The target was a bacterial anti-sigma factor antagonist.

Target sequence: MQQITTGDFQVIDNCLMIRLPEEIDHHGAGIICENADKYLLREDVGNVVFDFENTRFMDSSGIGLIMGRYRKISCFGGRVYAIHVDRQIQKIFRLSGLNKIVEVLES

Starting nanobody (both chains numbered sequentially): QVQLQESGGGLVQAGGSLRLSCAVSGITLSIYDMYWYRQAPGKQRELVAIILSSGSIYYADSAKGRFTISRDNTKNTVYLQMDNLKPEDTAVYYCNADNYDYGYWGQGTQVTVSS

This is the structural model for those sequences.
């Protein structure tokens, strides 16, 4: 059973893997941002992968979470990726402009 | 209209201290997450310290125990106190303000630590 506000975090090689919750709202986005930023202090973290497997919805706070991490990772010379992006999330990416900065990986 | 201006850098001998300041105008500091980054010659920029709008503080392992981030909301200024400086700390230090909508950078201040 997944908590609404928490993500799952794992570092694999130089990538921070973030498994996002079912819904990303203002409160949850803040918690995810704080936890992600702690990992970005590590020298062996230079890229971020957002995993949308469980995610059905996100609001503007979720969009900001991703954009903010993009701004930070770009300073490291790294990339932001997304996996398990379904049709609904793809629409959000297009409407928000995230499709221009996040590299969607096919599964 | 938004400006972040770092100051307090300079040349210091190993073991010495410096206090960096980041004066912020055009935004209200208390609603932004504030970050210190540094970039050594020939290296990628790295994150050194974080003070969140919530007040939570985090440090890179290389900075723990030696660096202290703080903020003064009445002066709209963020500080980085750097003690027991080492030659490896030589870098340009950058202040960064970020929230969900916007991110801003200063121009940087040079810190040089001689042995």
């Amino acid at each position: 059973m997944q908590q609404i506000t928490t993500g799952d975090f794992q570092v694999i090689d130089n990538c921070l893997m973030i498994r996002l919750p079912e819904e990303i709202d203002h409160h949850g986005a803040g918690i995810i941002c704080e936890n992600a930023d702690k990992y970005l202090l590590r020298e062996d973290v230079g890229n971020v992968v957002f995993d949308f497997e469980n995610t059905r919805f996100m609001d503007s706070s979720g969009i900001g979470l991703i954009m903010g991490r993009y701004r930070k990772i770009s300073c490291f010379g790294g990339r932001v990726y997304a996996i398990h992006v379904d049709r609904q999330i793809q629409k959000i990416f297009r409407l928000s402009g995230l499709n221009k900065i996040v590299e969607v990986l096919e599964s | 209209q938004v400006q972040l201006q770092e100051s307090g850098g300079g040349l210091v001998q190993a073991g010495g201290s410096l206090r960096l300041s980041c004066a912020v105008s055009g935004i209200t500091l208390s609603i932004y997450d504030m970050y210190w980054y540094r970039q050594a010659p020939g290296k990628q920029r790295e994150l050194v310290a974080i003070i969140l709008s919530s007040g939570s503080i985090y440090y890179a392992d290389s900075a723990k125990g030696r660096f202290t981030i703080s903020r003064d909301n009445t002066k709209n200024t963020v500080y980085l106190q750097m003690d027991n400086l080492k030659p490896e700390d030589t870098a340009v230090y950058y202040c960064n303000a970020d929230n969900y909508d916007y991110g801003y950078w200063g121009q940087g201040t040079q810190v040089t630590v001689s042995s």

All structures and binding effects here were calculated, and only experiments could confirm them.

In trial 1, p.Tyr58Ser + p.Asp98Glu was predicted to impair binding. In the binder's CDR2, Tyr58 had hydrogen-bonded to target Glu34 and rested against Lys38, while Asp98 in CDR3 had formed salt bridges with target Arg71 and Lys72. Serine removed the ring and glutamate lengthened the acid, but the variant could not be placed reliably, so neither could be singled out.

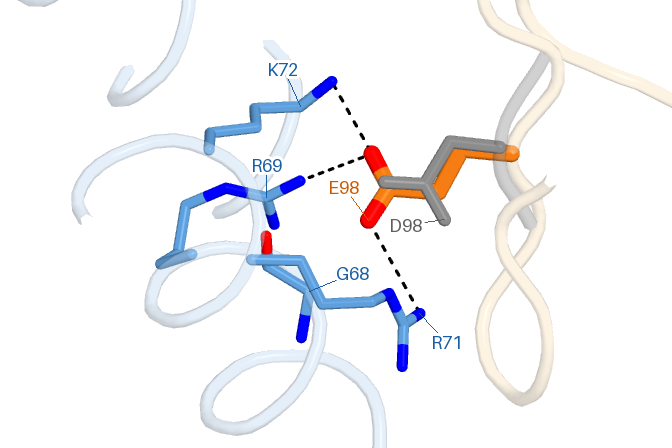
Binder p.Asp98Glu near target Arg69, Arg71 and Lys72, with the old side chain gray, the new one orange and target residues blue. Dashes in these pictures mark polar contacts in a single prediction; some don't hold up in repeat predictions, and the text doesn't count them.

Trial 2, p.Tyr35Phe + p.Ser56Thr + p.Tyr58Phe + p.Tyr100Phe, had a strongly negative predicted effect. Binder Tyr35 (CDR1) and Tyr58 had hydrogen-bonded to target Asp37 and Glu34, respectively, which phenylalanine cannot do. Binder Ser56 had only grazed target Glu34, and Tyr100 had lain against target Cys33 and Gly64. Lost hydrogen bonds were a possible cause, though no dependable complex emerged.

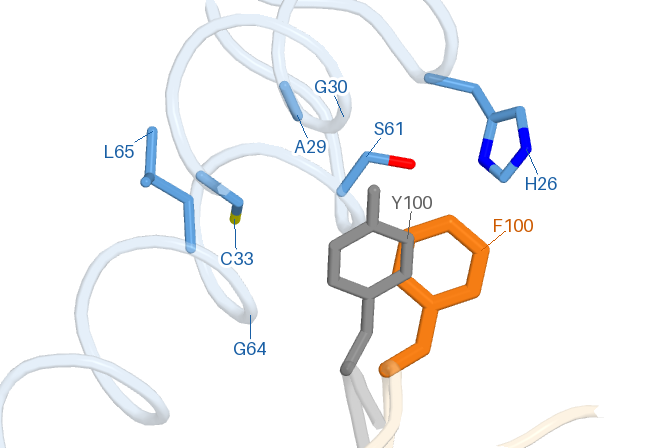
Binder p.Tyr100Phe, overlaid on the parent pose, near target Cys33, Gly64 and Leu65.

For trial 3, p.Ile50Arg was predicted to impair binding severely. The binder's Ile50, in CDR2, had sat against target Asp37 and Leu41. The new arrangement was uncertain, but a long, charged side chain probably fitted poorly where a compact hydrocarbon had met leucine, even with an acid nearby.

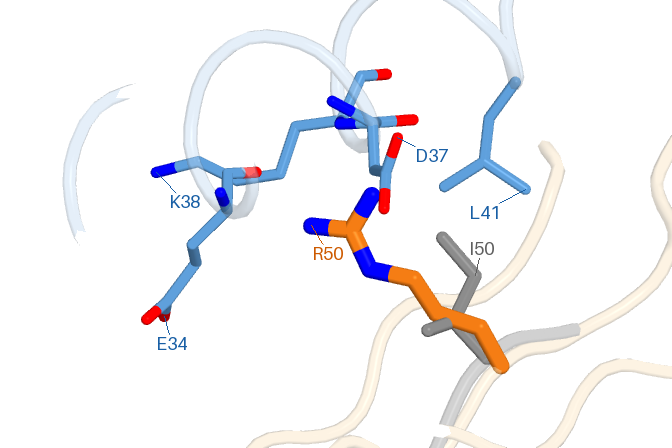
Binder p.Ile50Arg, overlaid on the parent pose, near target Asp37, Lys38 and Leu41.

Trial 4 combined p.Tyr58Arg + p.Tyr59Phe + p.Asp101Asn + p.Tyr102Arg, and the predicted effect was strongly negative. Binder Tyr58 lost the ring that had met target Glu34 and Lys38. The other contacts had been marginal: binder Tyr59 with target Leu41, and binder Asp101 and Tyr102 with target Arg71. Added positive charge near the target's Lys38 and Arg71 may have been unfavorable, but there was no reliable structure to check.

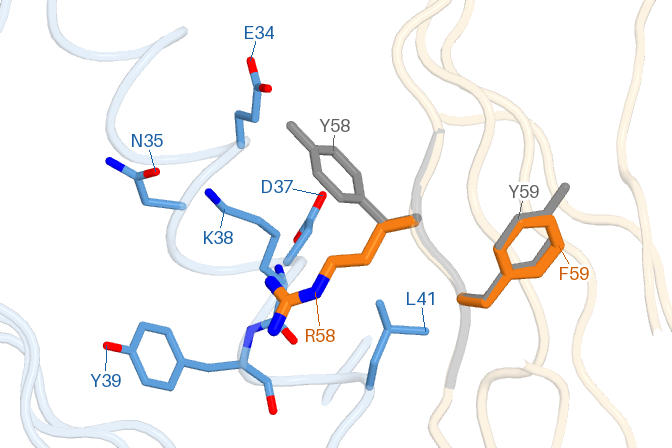
Binder p.Tyr58Arg + p.Tyr59Phe, overlaid on the parent pose, near target Glu34, Lys38 and Leu41.

In trial 5, p.Tyr35Asp alone was predicted to impair binding greatly. Binder Tyr35 had lain against target Asp37 and Lys72 and hydrogen-bonded to the former. The variant's placement was unresolved, but aspartate presumably gave up that reach and surface while bringing a negative charge toward the target's own acid.

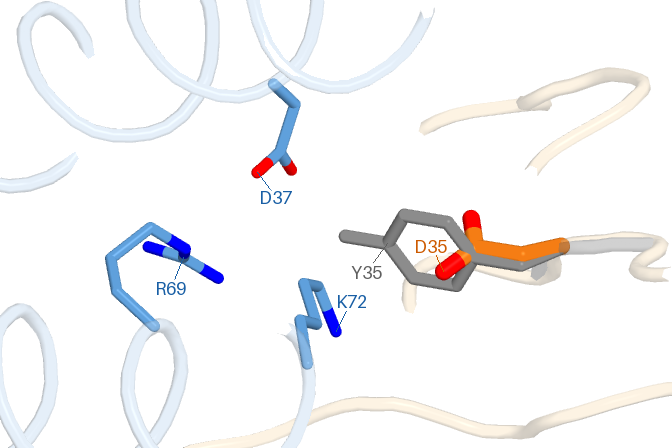
Binder p.Tyr35Asp, overlaid on the parent pose, near target Asp37, Arg69 and Lys72.

The predicted effect of p.Asp98Ser + p.Tyr100Phe, trial 6, was strongly negative. Serine could not replace the salt bridges from binder Asp98 to target Arg71 and Lys72, and binder residue 100 lost its hydroxyl near target Cys33 and Gly64. The missing charge was a plausible explanation, although the complex was too uncertain to confirm it.

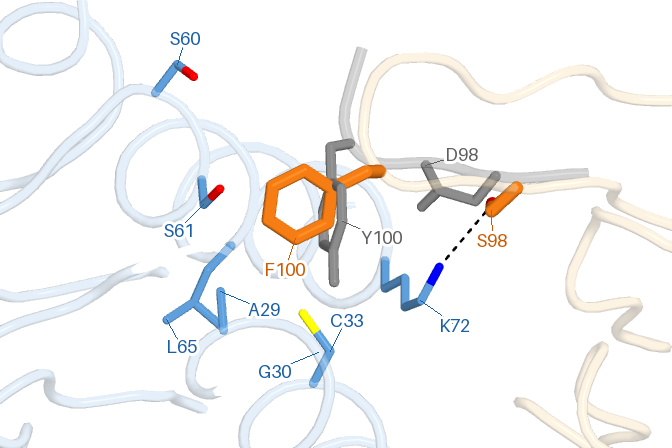
Binder p.Asp98Ser + p.Tyr100Phe near target Cys33, Leu65 and Lys72.

Trial 7, p.Ile50Tyr + p.Asn99Met + p.Tyr102Arg + p.Gly103Gln, was predicted to impair binding sharply. Binder Asn99 had made a backbone hydrogen bond to target Arg71, which binder Tyr102 and Gly103 had only brushed. Tyrosine might have crowded the place Ile50 had occupied beside target Asp37 and Leu41, and the new arginine might have repelled Arg71. Without a trustworthy pose, both remained guesses.

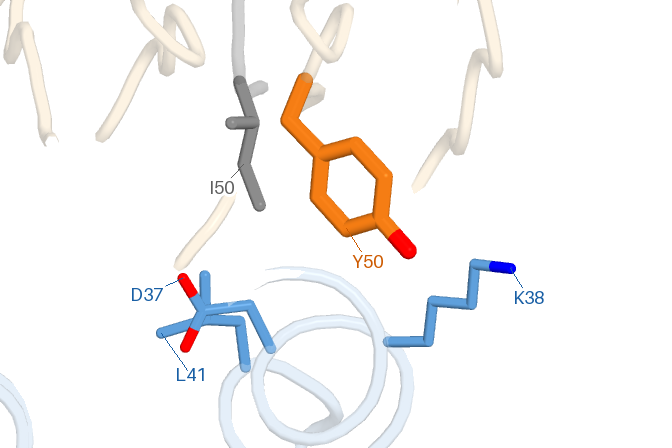
Binder p.Ile50Tyr near target Asp37, Lys38 and Leu41.

With p.Leu52Glu in trial 8, the predicted effect was strongly negative. Leu52, in the binder's CDR2, had rested on target Glu34. The variant found no convincing placement, and the simplest inference was repulsion between the two glutamates.

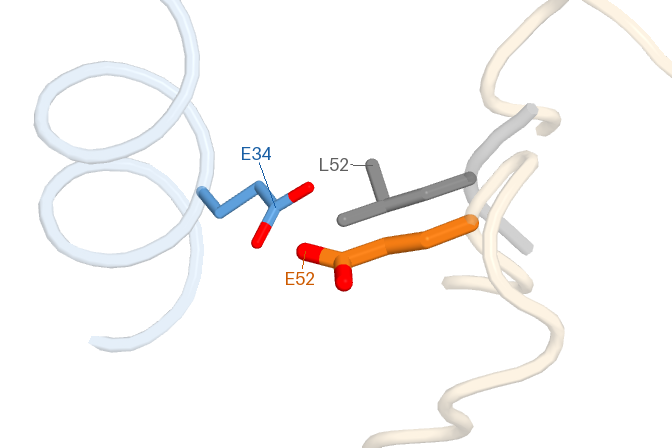
Binder p.Leu52Glu beside target Glu34.

In trial 9, p.Tyr35His + p.Ser56Lys + p.Tyr58Asn + p.Asn96Ile was predicted to impair binding substantially. Shorter residues replaced the binder tyrosines that had hydrogen-bonded to target Asp37 and Glu34. Binder Ser56 and Asn96 had made only glancing contact with target Glu34 and Lys72, respectively. The new contacts could not be established, leaving the cause open and the parent sequence still the starting nanobody.

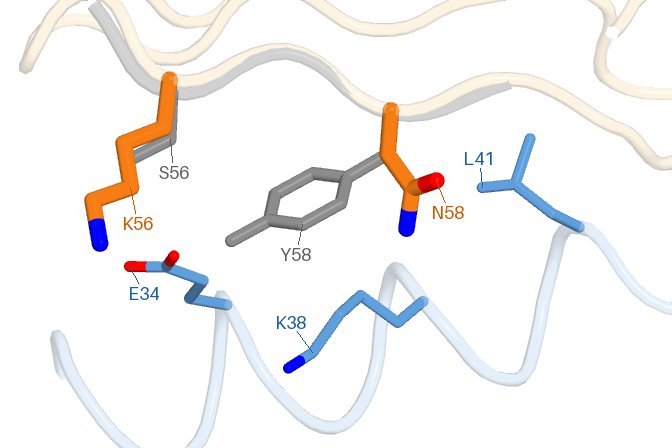
Binder p.Ser56Lys + p.Tyr58Asn, overlaid on the parent pose, near target Glu34, Lys38 and Leu41.

Trial 10 tested p.Tyr100Phe alone, which was predicted to improve binding. Binder Tyr100 had contacted target Cys33 and Gly64; phenylalanine kept those contacts and added His26, Ala29 and Leu65. Without the hydroxyl, the ring apparently settled better into this largely nonpolar patch between helices. This suggested that the accompanying substitutions had caused the losses in trials 2 and 6. Phe100 entered the parent sequence.

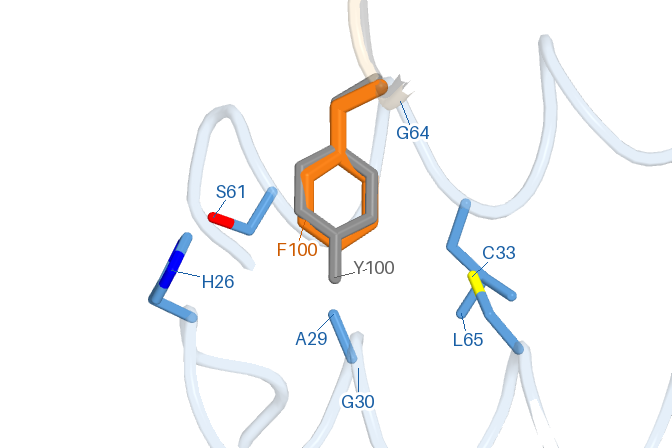
Binder p.Tyr100Phe among target His26, Ala29, Cys33, Gly64 and Leu65.

For p.Leu52Met in trial 11, the predicted effect was positive. Binder residue 52 lay against target Glu34 both before and after, so the contacts did not explain the gain. Flexible, uncharged methionine may simply have followed the surface more closely. It was carried forward.

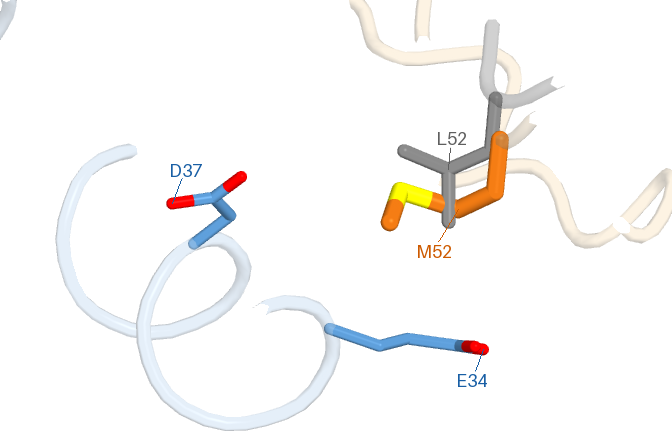
Binder p.Leu52Met near target Glu34 and Asp37.

Trial 12, p.Asp98Glu + p.Gly103Asp, was predicted to improve binding. Binder Glu98 kept the salt bridge to target Lys72 and exchanged Arg71 for Arg69, although it also approached the negatively charged target Asp37. Where binder Gly103 had scarcely reached target Arg71, aspartate now leaned against it and formed a salt bridge. Framework Leu47 of the binder also gained contact with target Phe76.

The two acids seemed to cover the target's basic cluster better than one had. Neither substitution could be credited alone, especially as Glu98 had also featured in trial 1. Both joined the parent sequence.

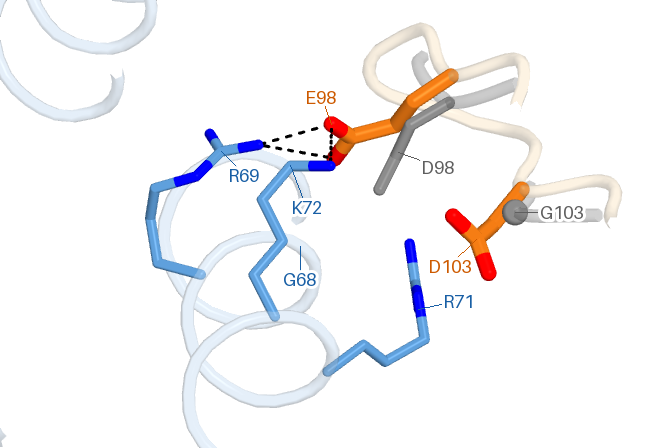
Binder p.Asp98Glu + p.Gly103Asp near target Arg69, Arg71 and Lys72.

In trial 13, p.Tyr35Glu + p.Met52Lys + p.Ser54Tyr + p.Asn96Gln had a strongly negative predicted effect. Binder Glu35 formed a salt bridge with target Lys72, but it faced Asp37 with the same charge where tyrosine had offered a hydrogen bond. Binder Lys52 stayed against target Glu34 and paired with Asp37, and binder Tyr54 turned a faint contact with Glu34 into a hydrogen bond.

Meanwhile, binder Gln96 lost the hydrogen bond that Asn96 had by then made to target Lys72. The binder's Ser56 lost its bond to target Glu34, and its Phe100 lost contact with target Gly30. The new salt bridges evidently did not compensate, and the result agreed with trial 5 in arguing against an acid at binder position 35.

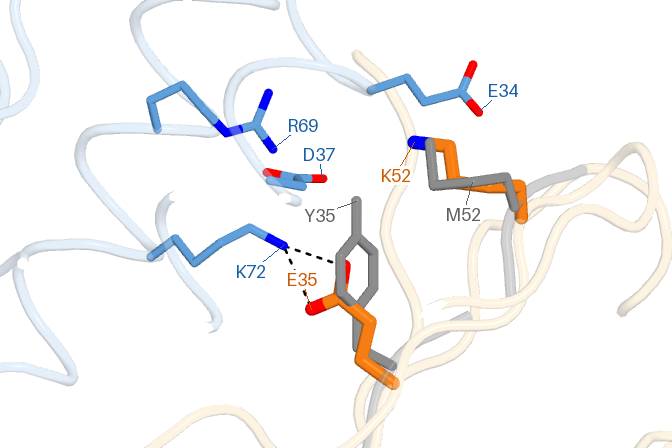
Binder p.Tyr35Glu + p.Met52Lys near target Glu34, Asp37 and Lys72.

Trial 14, p.Tyr58Ser + p.Glu98Asp + p.Asn99Asp + p.Asp103Asn, was predicted to impair binding heavily. Binder Ser58 lost the hydrogen bond to target Glu34 and only skimmed Lys38 and Leu41. Binder Asp98 paired with target Arg71 and Lys72, giving up Arg69. Binder Asn103 still touched Arg71 but had no salt bridge, and Asp99 added only a faint contact there.

Hydrogen bonds from binder Tyr37 and Asn96 to target Lys72 also disappeared, as did the contact between binder Phe100 and target Leu65. A disturbed network around the basic cluster was a reasonable explanation, though no substitution was isolated.

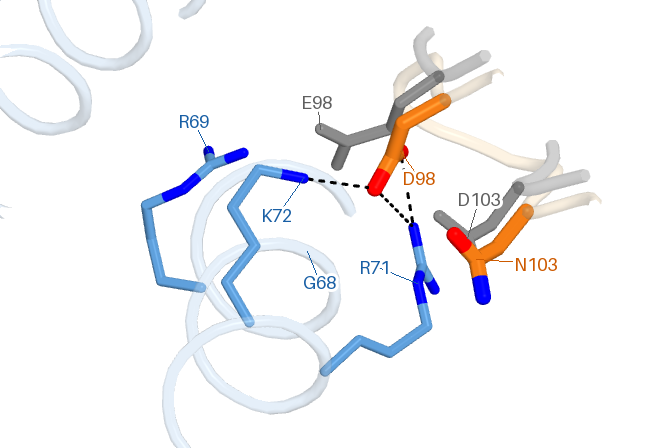
Binder p.Glu98Asp + p.Asp103Asn near target Arg69, Arg71 and Lys72.

In trial 15, p.Met52Phe + p.Tyr58Ser + p.Asp101Phe + p.Tyr102Asp was predicted to improve binding. Binder Phe52 spread across target Glu34, Asp37 and Lys38, where methionine had met only Glu34. Binder Ser58 again gave up tyrosine's contacts, but Ser54 gained a hydrogen bond to target Glu34. In CDR3, Phe101 reached target Ser60, whereas aspartate had held no lasting contact, and residue 102 had none before or after.

The costs included binder Asp33 approaching target Asp37 and binder Phe100 leaving target Leu65. The ring at binder position 52 may have taken over Tyr58's role, which would explain why Ser58 was tolerated here after appearing in trials 1 and 14. All four substitutions were carried forward.

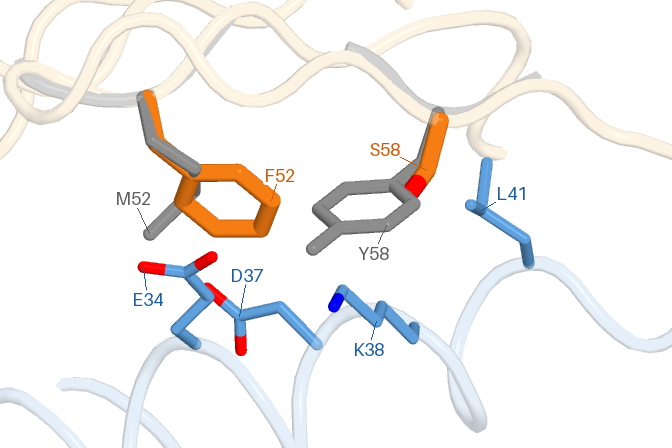
Binder p.Met52Phe + p.Tyr58Ser near target Glu34, Asp37, Lys38 and Leu41.

For trial 16, p.Phe52Ile + p.Ser56His + p.Ser58Asp + p.Phe100Tyr, the predicted effect was strongly negative. The binder lost the Phe52 ring covering target Glu34, Asp37 and Lys38, along with the Ser56 hydroxyl bonded to Glu34. It also acquired an acid at position 58, near that same stretch, and reversed the substitution favored in trial 10. Any of these could have contributed, and no credible complex was obtained.

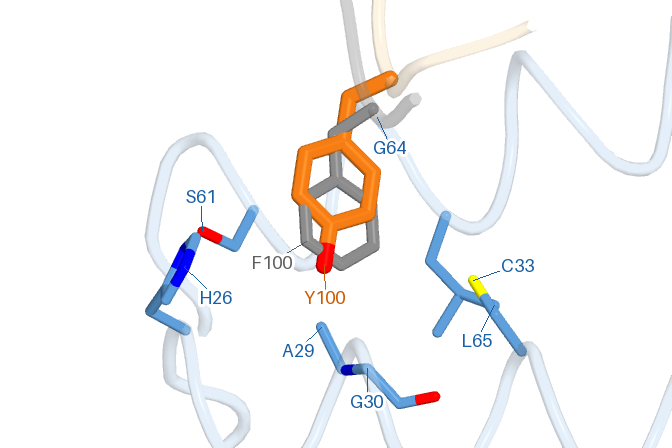
Binder p.Phe100Tyr among target His26, Ala29, Cys33 and Gly64.

The best design overall came from trial 15, with a confidently modelled interface and much better predicted binding than the start. It carried p.Leu52Phe + p.Tyr58Ser + p.Asp98Glu + p.Tyr100Phe + p.Asp101Phe + p.Tyr102Asp + p.Gly103Asp.

Final sequence: QVQLQESGGGLVQAGGSLRLSCAVSGITLSIYDMYWYRQAPGKQRELVAIIFSSGSISYADSAKGRFTISRDNTKNTVYLQMDNLKPEDTAVYYCNAENFFDDYWGQGTQVTVSS

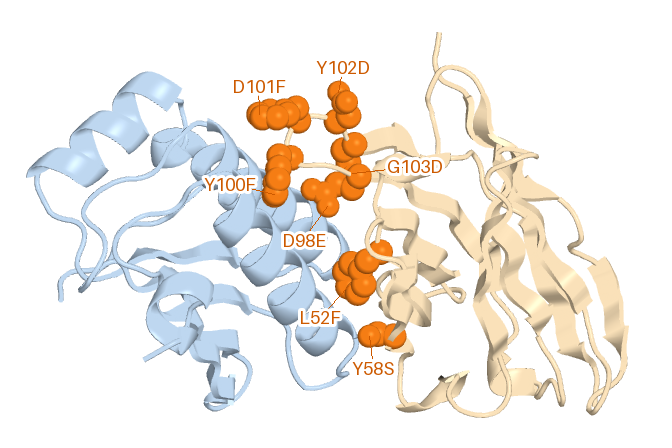
The whole final complex, with the target pale blue, the binder pale orange and side chains that differ from the start as orange spheres.

For this target, the predictions favored phenylalanine over tyrosine at binder position 100, against the patch around target Ala29, Cys33 and Gly64. Along the target helix bearing Glu34, Asp37, Lys38 and Leu41, they favored uncharged binder residues: Tyr35 to hydrogen-bond with Asp37, compact Ile50, and methionine or, in combination, phenylalanine at 52. Binder Ser54 and Ser56 supplied hydrogen bonds to Glu34, and Tyr58 appeared dispensable only in the design with Phe52.

Opposite target Arg69, Arg71 and Lys72, the predictions favored Glu98 and Asp103 together in the binder, with its Tyr37 and Asn96 hydrogen-bonding to Lys72. The binder's framework Leu47 and Trp105 covered the nonpolar edge formed by target Leu40, Leu41, Cys75 and Phe76, though neither was varied. The clearest things to avoid were acids at binder positions 35 and 52 and arginine at 50; removing the charge at 98 or 103 also looked unfavorable, but was tested only alongside other substitutions.